The target is a heterokaryon incompatibility domain-containing protein from the leotiomyceta fungi, possibly a single domain of it. The site runs along a beta strand and takes in the helices and loops around it.

Target sequence: MRLLNAHTMQLEEILDVEHAPAYAILSHTWGEKEVTFQSLHDEKNKSTSGYRKIESFCLQAIRDDFDYAWVDTCCIDKKDPTELSEAINSMFRWYQMSSVCYVYLSDVEVDERGPQTYYFL

We start from a minibinder of 89 residues: MSEKEELYIRLPDGEGLRIRVEPDPDGGVMIIIAKEKAMPFTPLSEEDLEVIEDLLEKLERTKDKDRPVVRRLKEILREVLEEERERRR

Predicted starting complex, target first:
């Protein structure tokens, strides 16, 4: 499996999944302008909103005491059908086995009363 | 200003989830789901049930409803609501 080092934003290959470091999961909407496995280190992407979202997530993971993250946009080589299929199946397993999962939904409305009054909690 | 408290959900296998929802600076929301290994029993309030029902409805209508993590979260929330309804009969 492949993890993102939250401190360096470098991808690291984990060959022994049973001894993988603890990690946080970010589930993010897949889109045409997302930061991908191929584009993560392209300097043009570092000013994009997609890159900043991953960067912000890494900071949140560090605040929650995780050194590693898995991100469904850049930790999967979506051009590899076998890897893509394994990642989709792993999301279910990783949810059941992971310590924290962050799910971003862009089209769910924010409570107009203010950030601290967001009703979902 | 008061912060929203976390929602605590006990799974059928005895493990727990801590769920909070935060508005995201880029619009939308971030749902944070953490696994709790040692969870004391915490009864669900009426407010908790209303939050769960509202969240479930939004997860059913989002454009992302077919993402694996969203589908699993919906299953969990449905199971929690069903268990609470049975207990309250």
């Amino acid at each position: 499996m492949r993890l993102l080092n939250a401190h360096t934003m470098q991808l690291e290959e984990i060959l022994d999944v049973e001894h993988a470091p603890a990690y946080a999961i970010l589930s993010h909407t897949w889109g045409e302008k997302e930061v991908t496995f191929q584009s993560l280190h392209d300097e043009k992407n570092k000013s994009t909103s997609g890159y900043r979202k991953i960067e912000s997530f890494c900071l949140q993971a560090i605040r929650d005491d995780f050194d590693y993250a898995w991100v469904d946009t850049c930790c999967i080589d979506k051009k590899d059908p076998t890897e893509l299929s394994e990642a989709i199946n792993s999301m279910f397993r990783w949810y059941q086995m992971s310590s924290v999962c962050y799910v971003y939904l862009s089209d769910v409305e924010v409570d107009e009363r203010g950030p601290q009054t967001y009703y979902f909690l | 200003m008061s912060e929203k408290e976390e929602l605590y959900i006990r799974l059928p296998d005895g493990e727990g989830l801590r769920i909070r929802v935060e508005p995201d600076p880029d619009g939308g929301v971030m749902i944070i789901i953490a696994k709790e290994k040692a969870m004391p029993f915490t009864p669900l309030s009426e407010e908790d049930l209303e939050v769960i029902e509202d969240l479930l409805e939004k997860l059913e209508r989002t454009k992302d409803k077919d993402r694996p993590v969203v589908r699993r979260l919906k299953e969990i929330l449905r199971e929690v609501l069903e268990e609470e309804r049975e207990r309250r009969r």

All the structures and binding effects described here are computed, not measured. In the starting model, the binder's third strand pairs with the target's strand through backbone hydrogen bonds: binder V29, I31 and I33 meet target L105, V103 and C101. Beside them, the loop between the binder's helices reaches target S27 to T29. Each trial edits the best binder so far, which we call the template.

Trial 1 makes three edits, K4Y, R20A and A34V, and predicted binding is essentially unchanged. In the binder's opening loop, tyrosine rests against target L121 just as lysine does. Alanine in the second strand gives up a faint contact with target Q60, and valine in the third only grazes target V100. We keep the starting design.

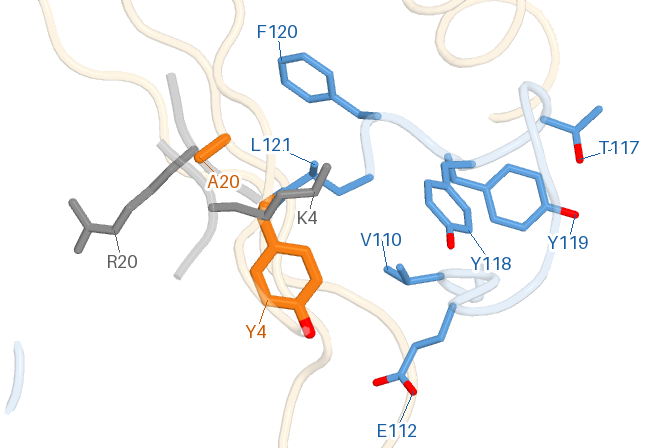
K4Y and R20A near target Y118, F120 and L121, with old side chains in gray, new ones in orange and target residues in blue. Here and below, any dashes link polar atoms that lie close in one sampled model; the text counts only contacts that most of the models share.

Trial 2 is R89Q, and predicted binding stays about the same. This is the very end of the binder, where neither arginine nor glutamine holds a contact with the target, so the lost charge presumably matters little.

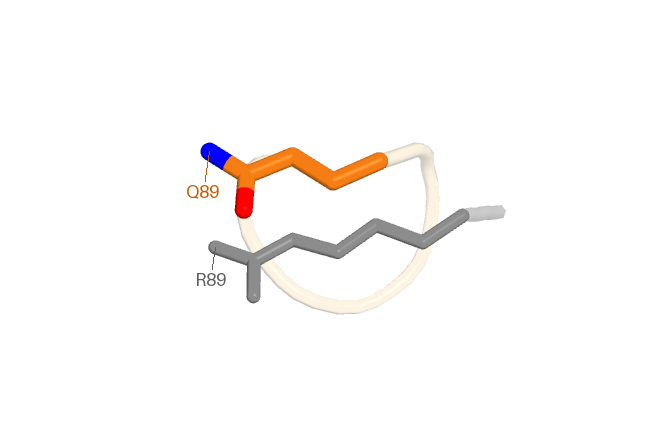
R89Q, with no target residue near enough to draw.

In trial 3 we have P23I and I33K, and the design is predicted to bind far worse. In the template, P23 on the second strand touches target V110, while I33 lies against target Y95 and pairs with C101. The edited binder cannot be placed reliably, so we have no new contacts to read. A charge in the hydrophobic surroundings of position 33 is a plausible cause, but losing the proline may also matter.

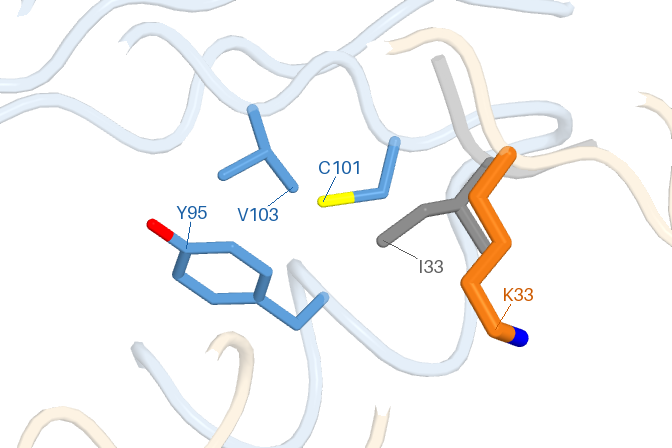
I33K beside target Y95, C101 and V103.

Trial 4 pairs I33V with K58I, and predicted binding is improved. Valine, a beta-branched residue well suited to strands, keeps the backbone bond to target C101 and touches W94 in place of Y95. In the first helix, isoleucine takes over lysine's contact with target V108, offering it a wholly nonpolar partner. The binder also shifts, bringing its R67 and P68 against target W30. We cannot divide the credit, and both edits enter the template.

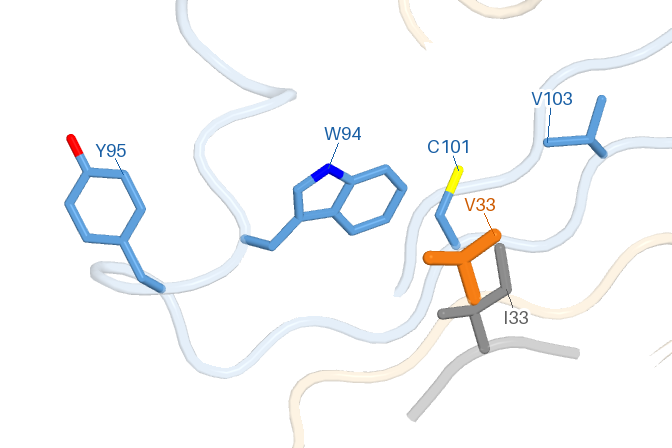
I33V among target W94, Y95, C101 and V103.

With E15I, I32V and R67F, trial 5 is predicted to bind worse. Binder position 15 has no lasting contact either way, and valine at 32 still meets target Y102. The big change is in the loop. There R67 hydrogen bonds to the backbone of target S27, H28 and Y104, which a phenyl ring cannot do, and F67 settles against target M91 instead. Those lost bonds are the likeliest cost.

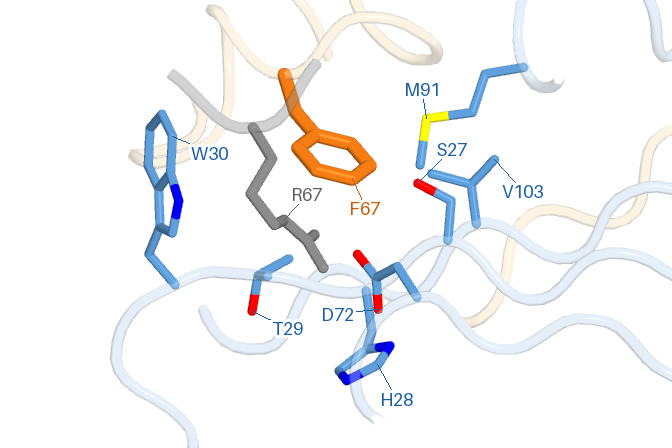
R67F with target S27 to W30 and M91.

Trial 6 is the single edit E5Y, and predicted binding is reduced. The glutamate, in the first strand, has no stable partner, whereas tyrosine bonds to the backbone of target Q116 and leans on Y118. Elsewhere, though, binder R67 and P68 lose target W30 while other packing appears. The contacts do not clearly explain the result, and they remind us that an added contact need not be a net gain.

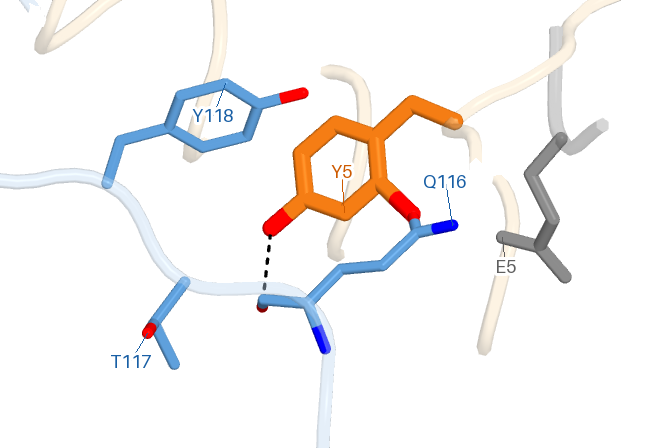
E5Y next to target Q116, T117 and Y118.

Trial 7 combines L17Y, P23N and R67K, and it is predicted to bind worse. On the second strand, tyrosine brushes target Y95 and asparagine sits against V110. Lysine keeps the positive charge at 67 and forms a salt bridge with target D72, but of arginine's hydrogen bonds it retains only the one to target H28. That suggests charge alone cannot replace arginine's broad, branched set of donors, although the edit is not isolated.

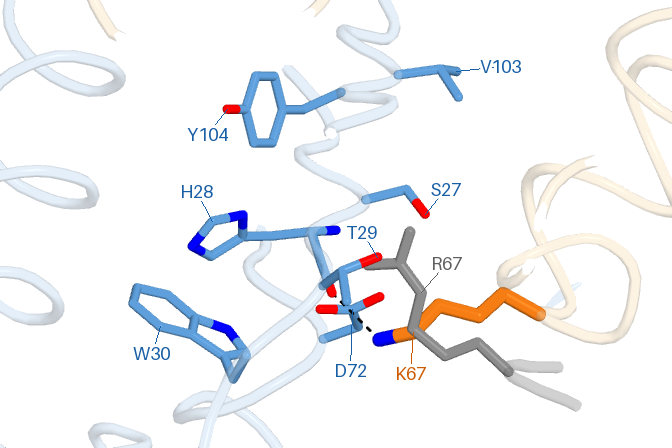
R67K with target S27, H28, D72 and Y104.

For trial 8, the edits are E22I, P23F and V29W, and predicted binding is about level. Isoleucine reaches target Q60, and phenylalanine covers target V110 and P115. Tryptophan preserves the strand pairing with target L105 and also extends to P115. Meanwhile binder V21 loses target Y118, and binder D24 trades target K53 and Y104 for S56. Gains and losses may cancel, and the template stands.

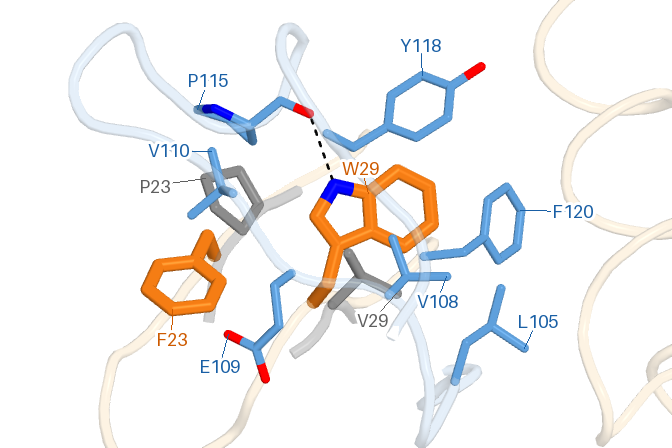
V29W and P23F near target L105, V108, V110 and P115.

Trial 9 brings M1I and I32M, and predicted binding is reduced. The binder's first residue loses its glancing contacts with target Q116 and Y118. Methionine at 32 adds target V100 to the existing contact with Y102, but nearby binder M30 loses target V103. A longer, more flexible side chain may sit poorly on the paired strand, though either edit could be responsible.

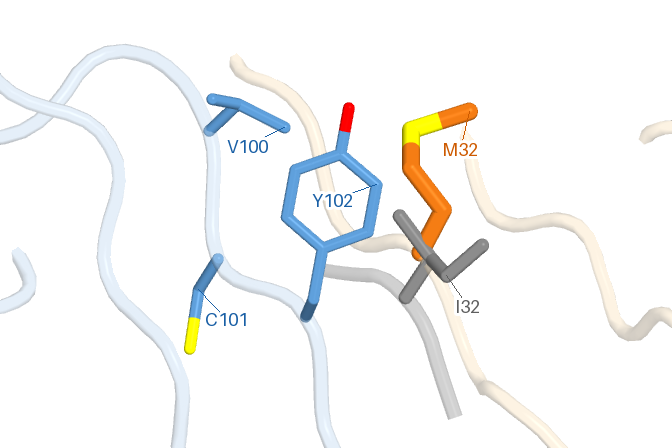
I32M alongside target V100, C101 and Y102.

Trial 10 makes E22I, D26I and V69D, and this design is predicted to bind better. I22 again meets target Q60. In the turn before the third strand, I26 exchanges a salt bridge to target K53 for packing against R52, K53 and Y104; remember that arginine and lysine have long nonpolar stems. In the second helix, aspartate turns simple contact with target S27 into a hydrogen bond, a natural match for serine.

Binder R20 also gains a salt bridge to target D64. That bridge and E22I both appear in trial 8 without a net benefit, which points tentatively to the other two edits. All three are carried forward.

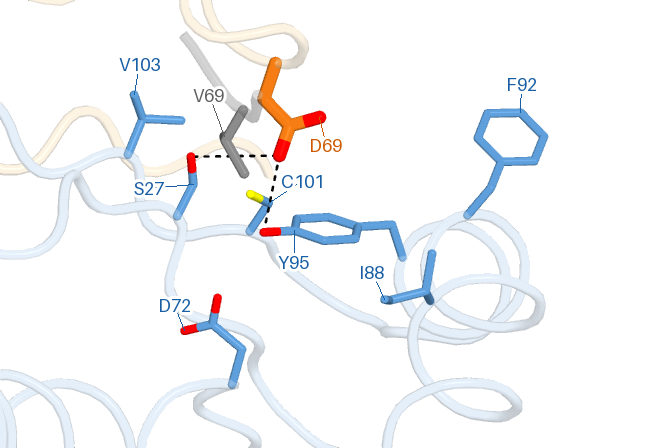
V69D with target S27, D72, F92 and V103.

Next, trial 11 tries M30I and R67N, and predicted binding is reduced. On the third strand, M30 spans target F57, Y102 and Y104, while isoleucine reaches only Y102. The short asparagine bonds to target S27 but lacks arginine's links to T29 and to the backbone of S27 and Y104. Both edits shorten the binder's reach, and both may contribute.

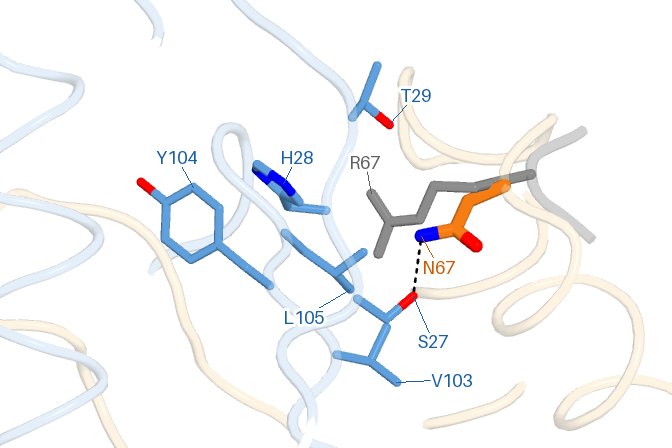
R67N facing target S27, H28, T29 and Y104.

Trial 12, with V21F, M30W and K63H, is predicted to bind far worse. Phenylalanine on the second strand contacts target V110 rather than Y118. Tryptophan keeps methionine's partners and adds target L26, while histidine in the loop drops lysine's hydrogen bond to target S106. Binder D24, I26 and K35 lose contacts too. Perhaps the two bulky rings disturb how the strands sit, but we cannot single out a cause.

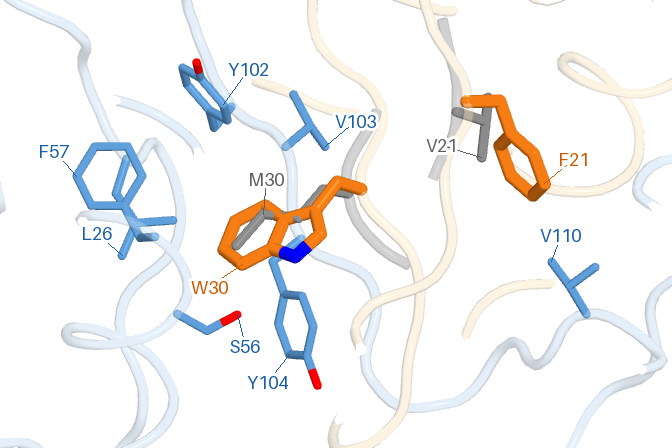
M30W and V21F with target L26, F57, Y102, Y104 and V110.

Trial 13 is I32A alone, and predicted binding is improved. Isoleucine touches target Q60 and Y102, and alanine keeps only Y102. Binder M30 now takes up the contact with target Q60 and leaves F57. Here the credit belongs to one edit. A reasonable inference is that a small side chain lets the strand and its neighbours settle more comfortably. The larger valine and methionine both appear in designs predicted to bind worse, albeit with other edits. A32 joins the template.

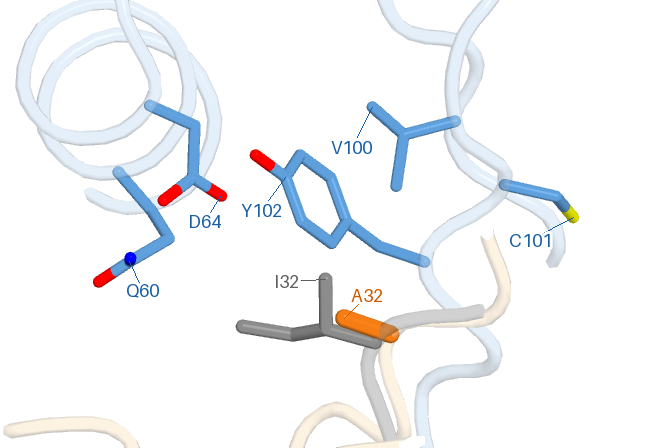
I32A near target Q60, V100 and Y102.

In trial 14, E5M leaves predicted binding much as it is. In this template the glutamate already rests against target Q116, and methionine does the same, so that contact appears not to need a charge. We keep E5.

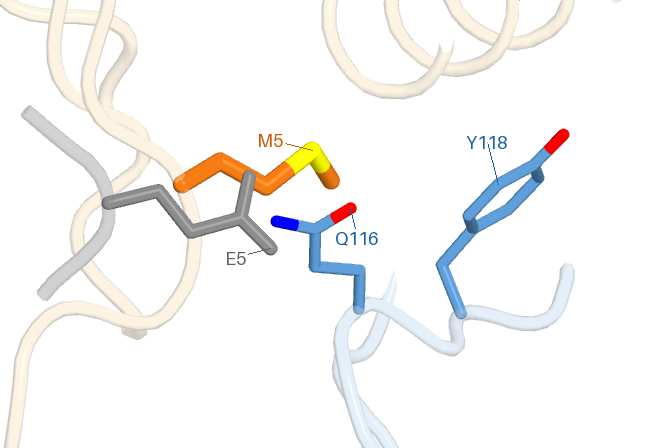
E5M beside target Q116 and Y118.

Trial 15 joins A34E to E47F, and predicted binding is effectively unchanged. Glutamate on the third strand touches target V100 as alanine does, and position 47 in the first helix has no regular partner before or after. Binder K35 gains hydrogen bonds to the backbone of target S98 and S99, with no evident benefit.

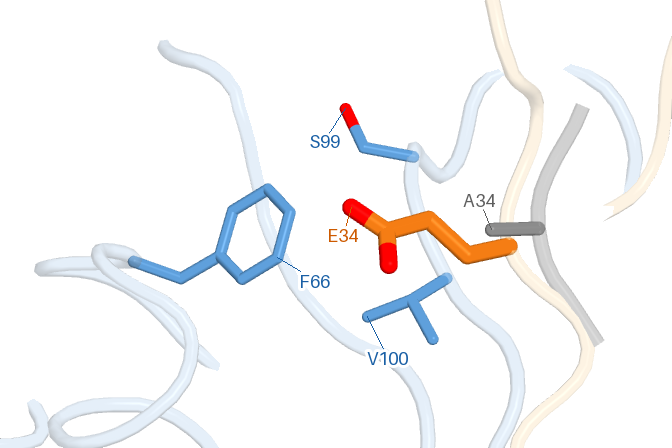
A34E with target F66, S99 and V100.

Trial 16 takes A34E by itself, and the design is predicted to bind about as well as the template. The contact with target V100 persists and the same bonds from binder K35 appear, so they follow from A34E. E47F looks neutral by comparison, and neither edit is kept.

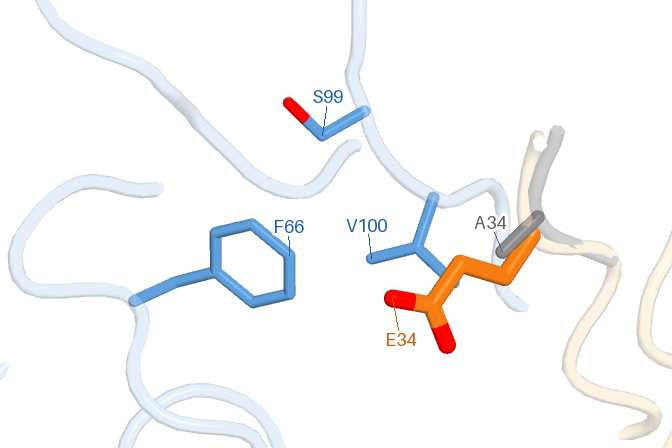
A34E as a single edit, near target F66, S99 and V100.

Trial 17 combines E5Y, P23R and E47F, and predicted binding is about the same. Position 5 moves from target Q116 to P115, arginine only skims target V110 and E112, and phenylalanine just reaches target Q116. None of these is adopted. Notice that E5Y alone reduces predicted binding in trial 6, so its effect may depend on the template or be offset here.

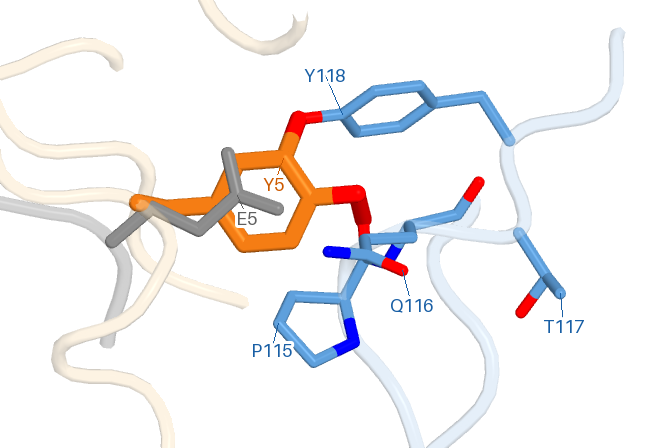
E5Y alongside target P115 to Y118.

The best design is therefore the one from trial 13. It carries E22I, D26I, I32A, I33V, K58I and V69D, its interface is modelled with confidence, and it is predicted to bind far better than the start.

Final sequence: MSEKEELYIRLPDGEGLRIRVIPDPIGGVMIAVAKEKAMPFTPLSEEDLEVIEDLLEILERTKDKDRPDVRRLKEILREVLEEERERRR

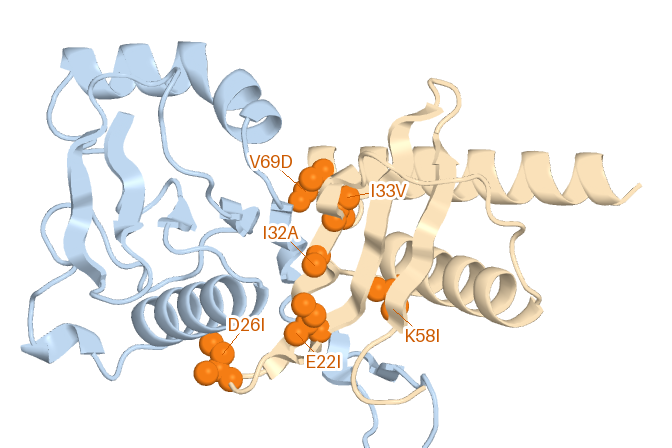
The whole final complex, with the target in pale blue, the binder in pale orange and side chains that differ from the start as orange spheres.

So what does this target want? The predictions favor a binder strand whose positions 29, 31 and 33 pair with target L105, V103 and C101. Along it, they favor methionine at 30 lying across target Y102 and Y104, a small alanine at 32 and a nonpolar valine at 33. In the loop they favor arginine at 67, bonding to target S27, T29 and Y104, since every design that replaces it is predicted to bind worse. Isoleucines at binder positions 22, 26 and 58 and a hydrogen-bonding aspartate at 69 complete the interface, although their support comes from grouped edits.

With the same caution, the predictions argue against lysine at 33 together with isoleucine at 23, and against large rings at 21 and 30 together with the loss of binder K63. They offer no gain for the edits tried at binder positions 5, 34, 47 and 89. Overall, they favor a well-fitted strand and preserved loop hydrogen bonds over added bulk.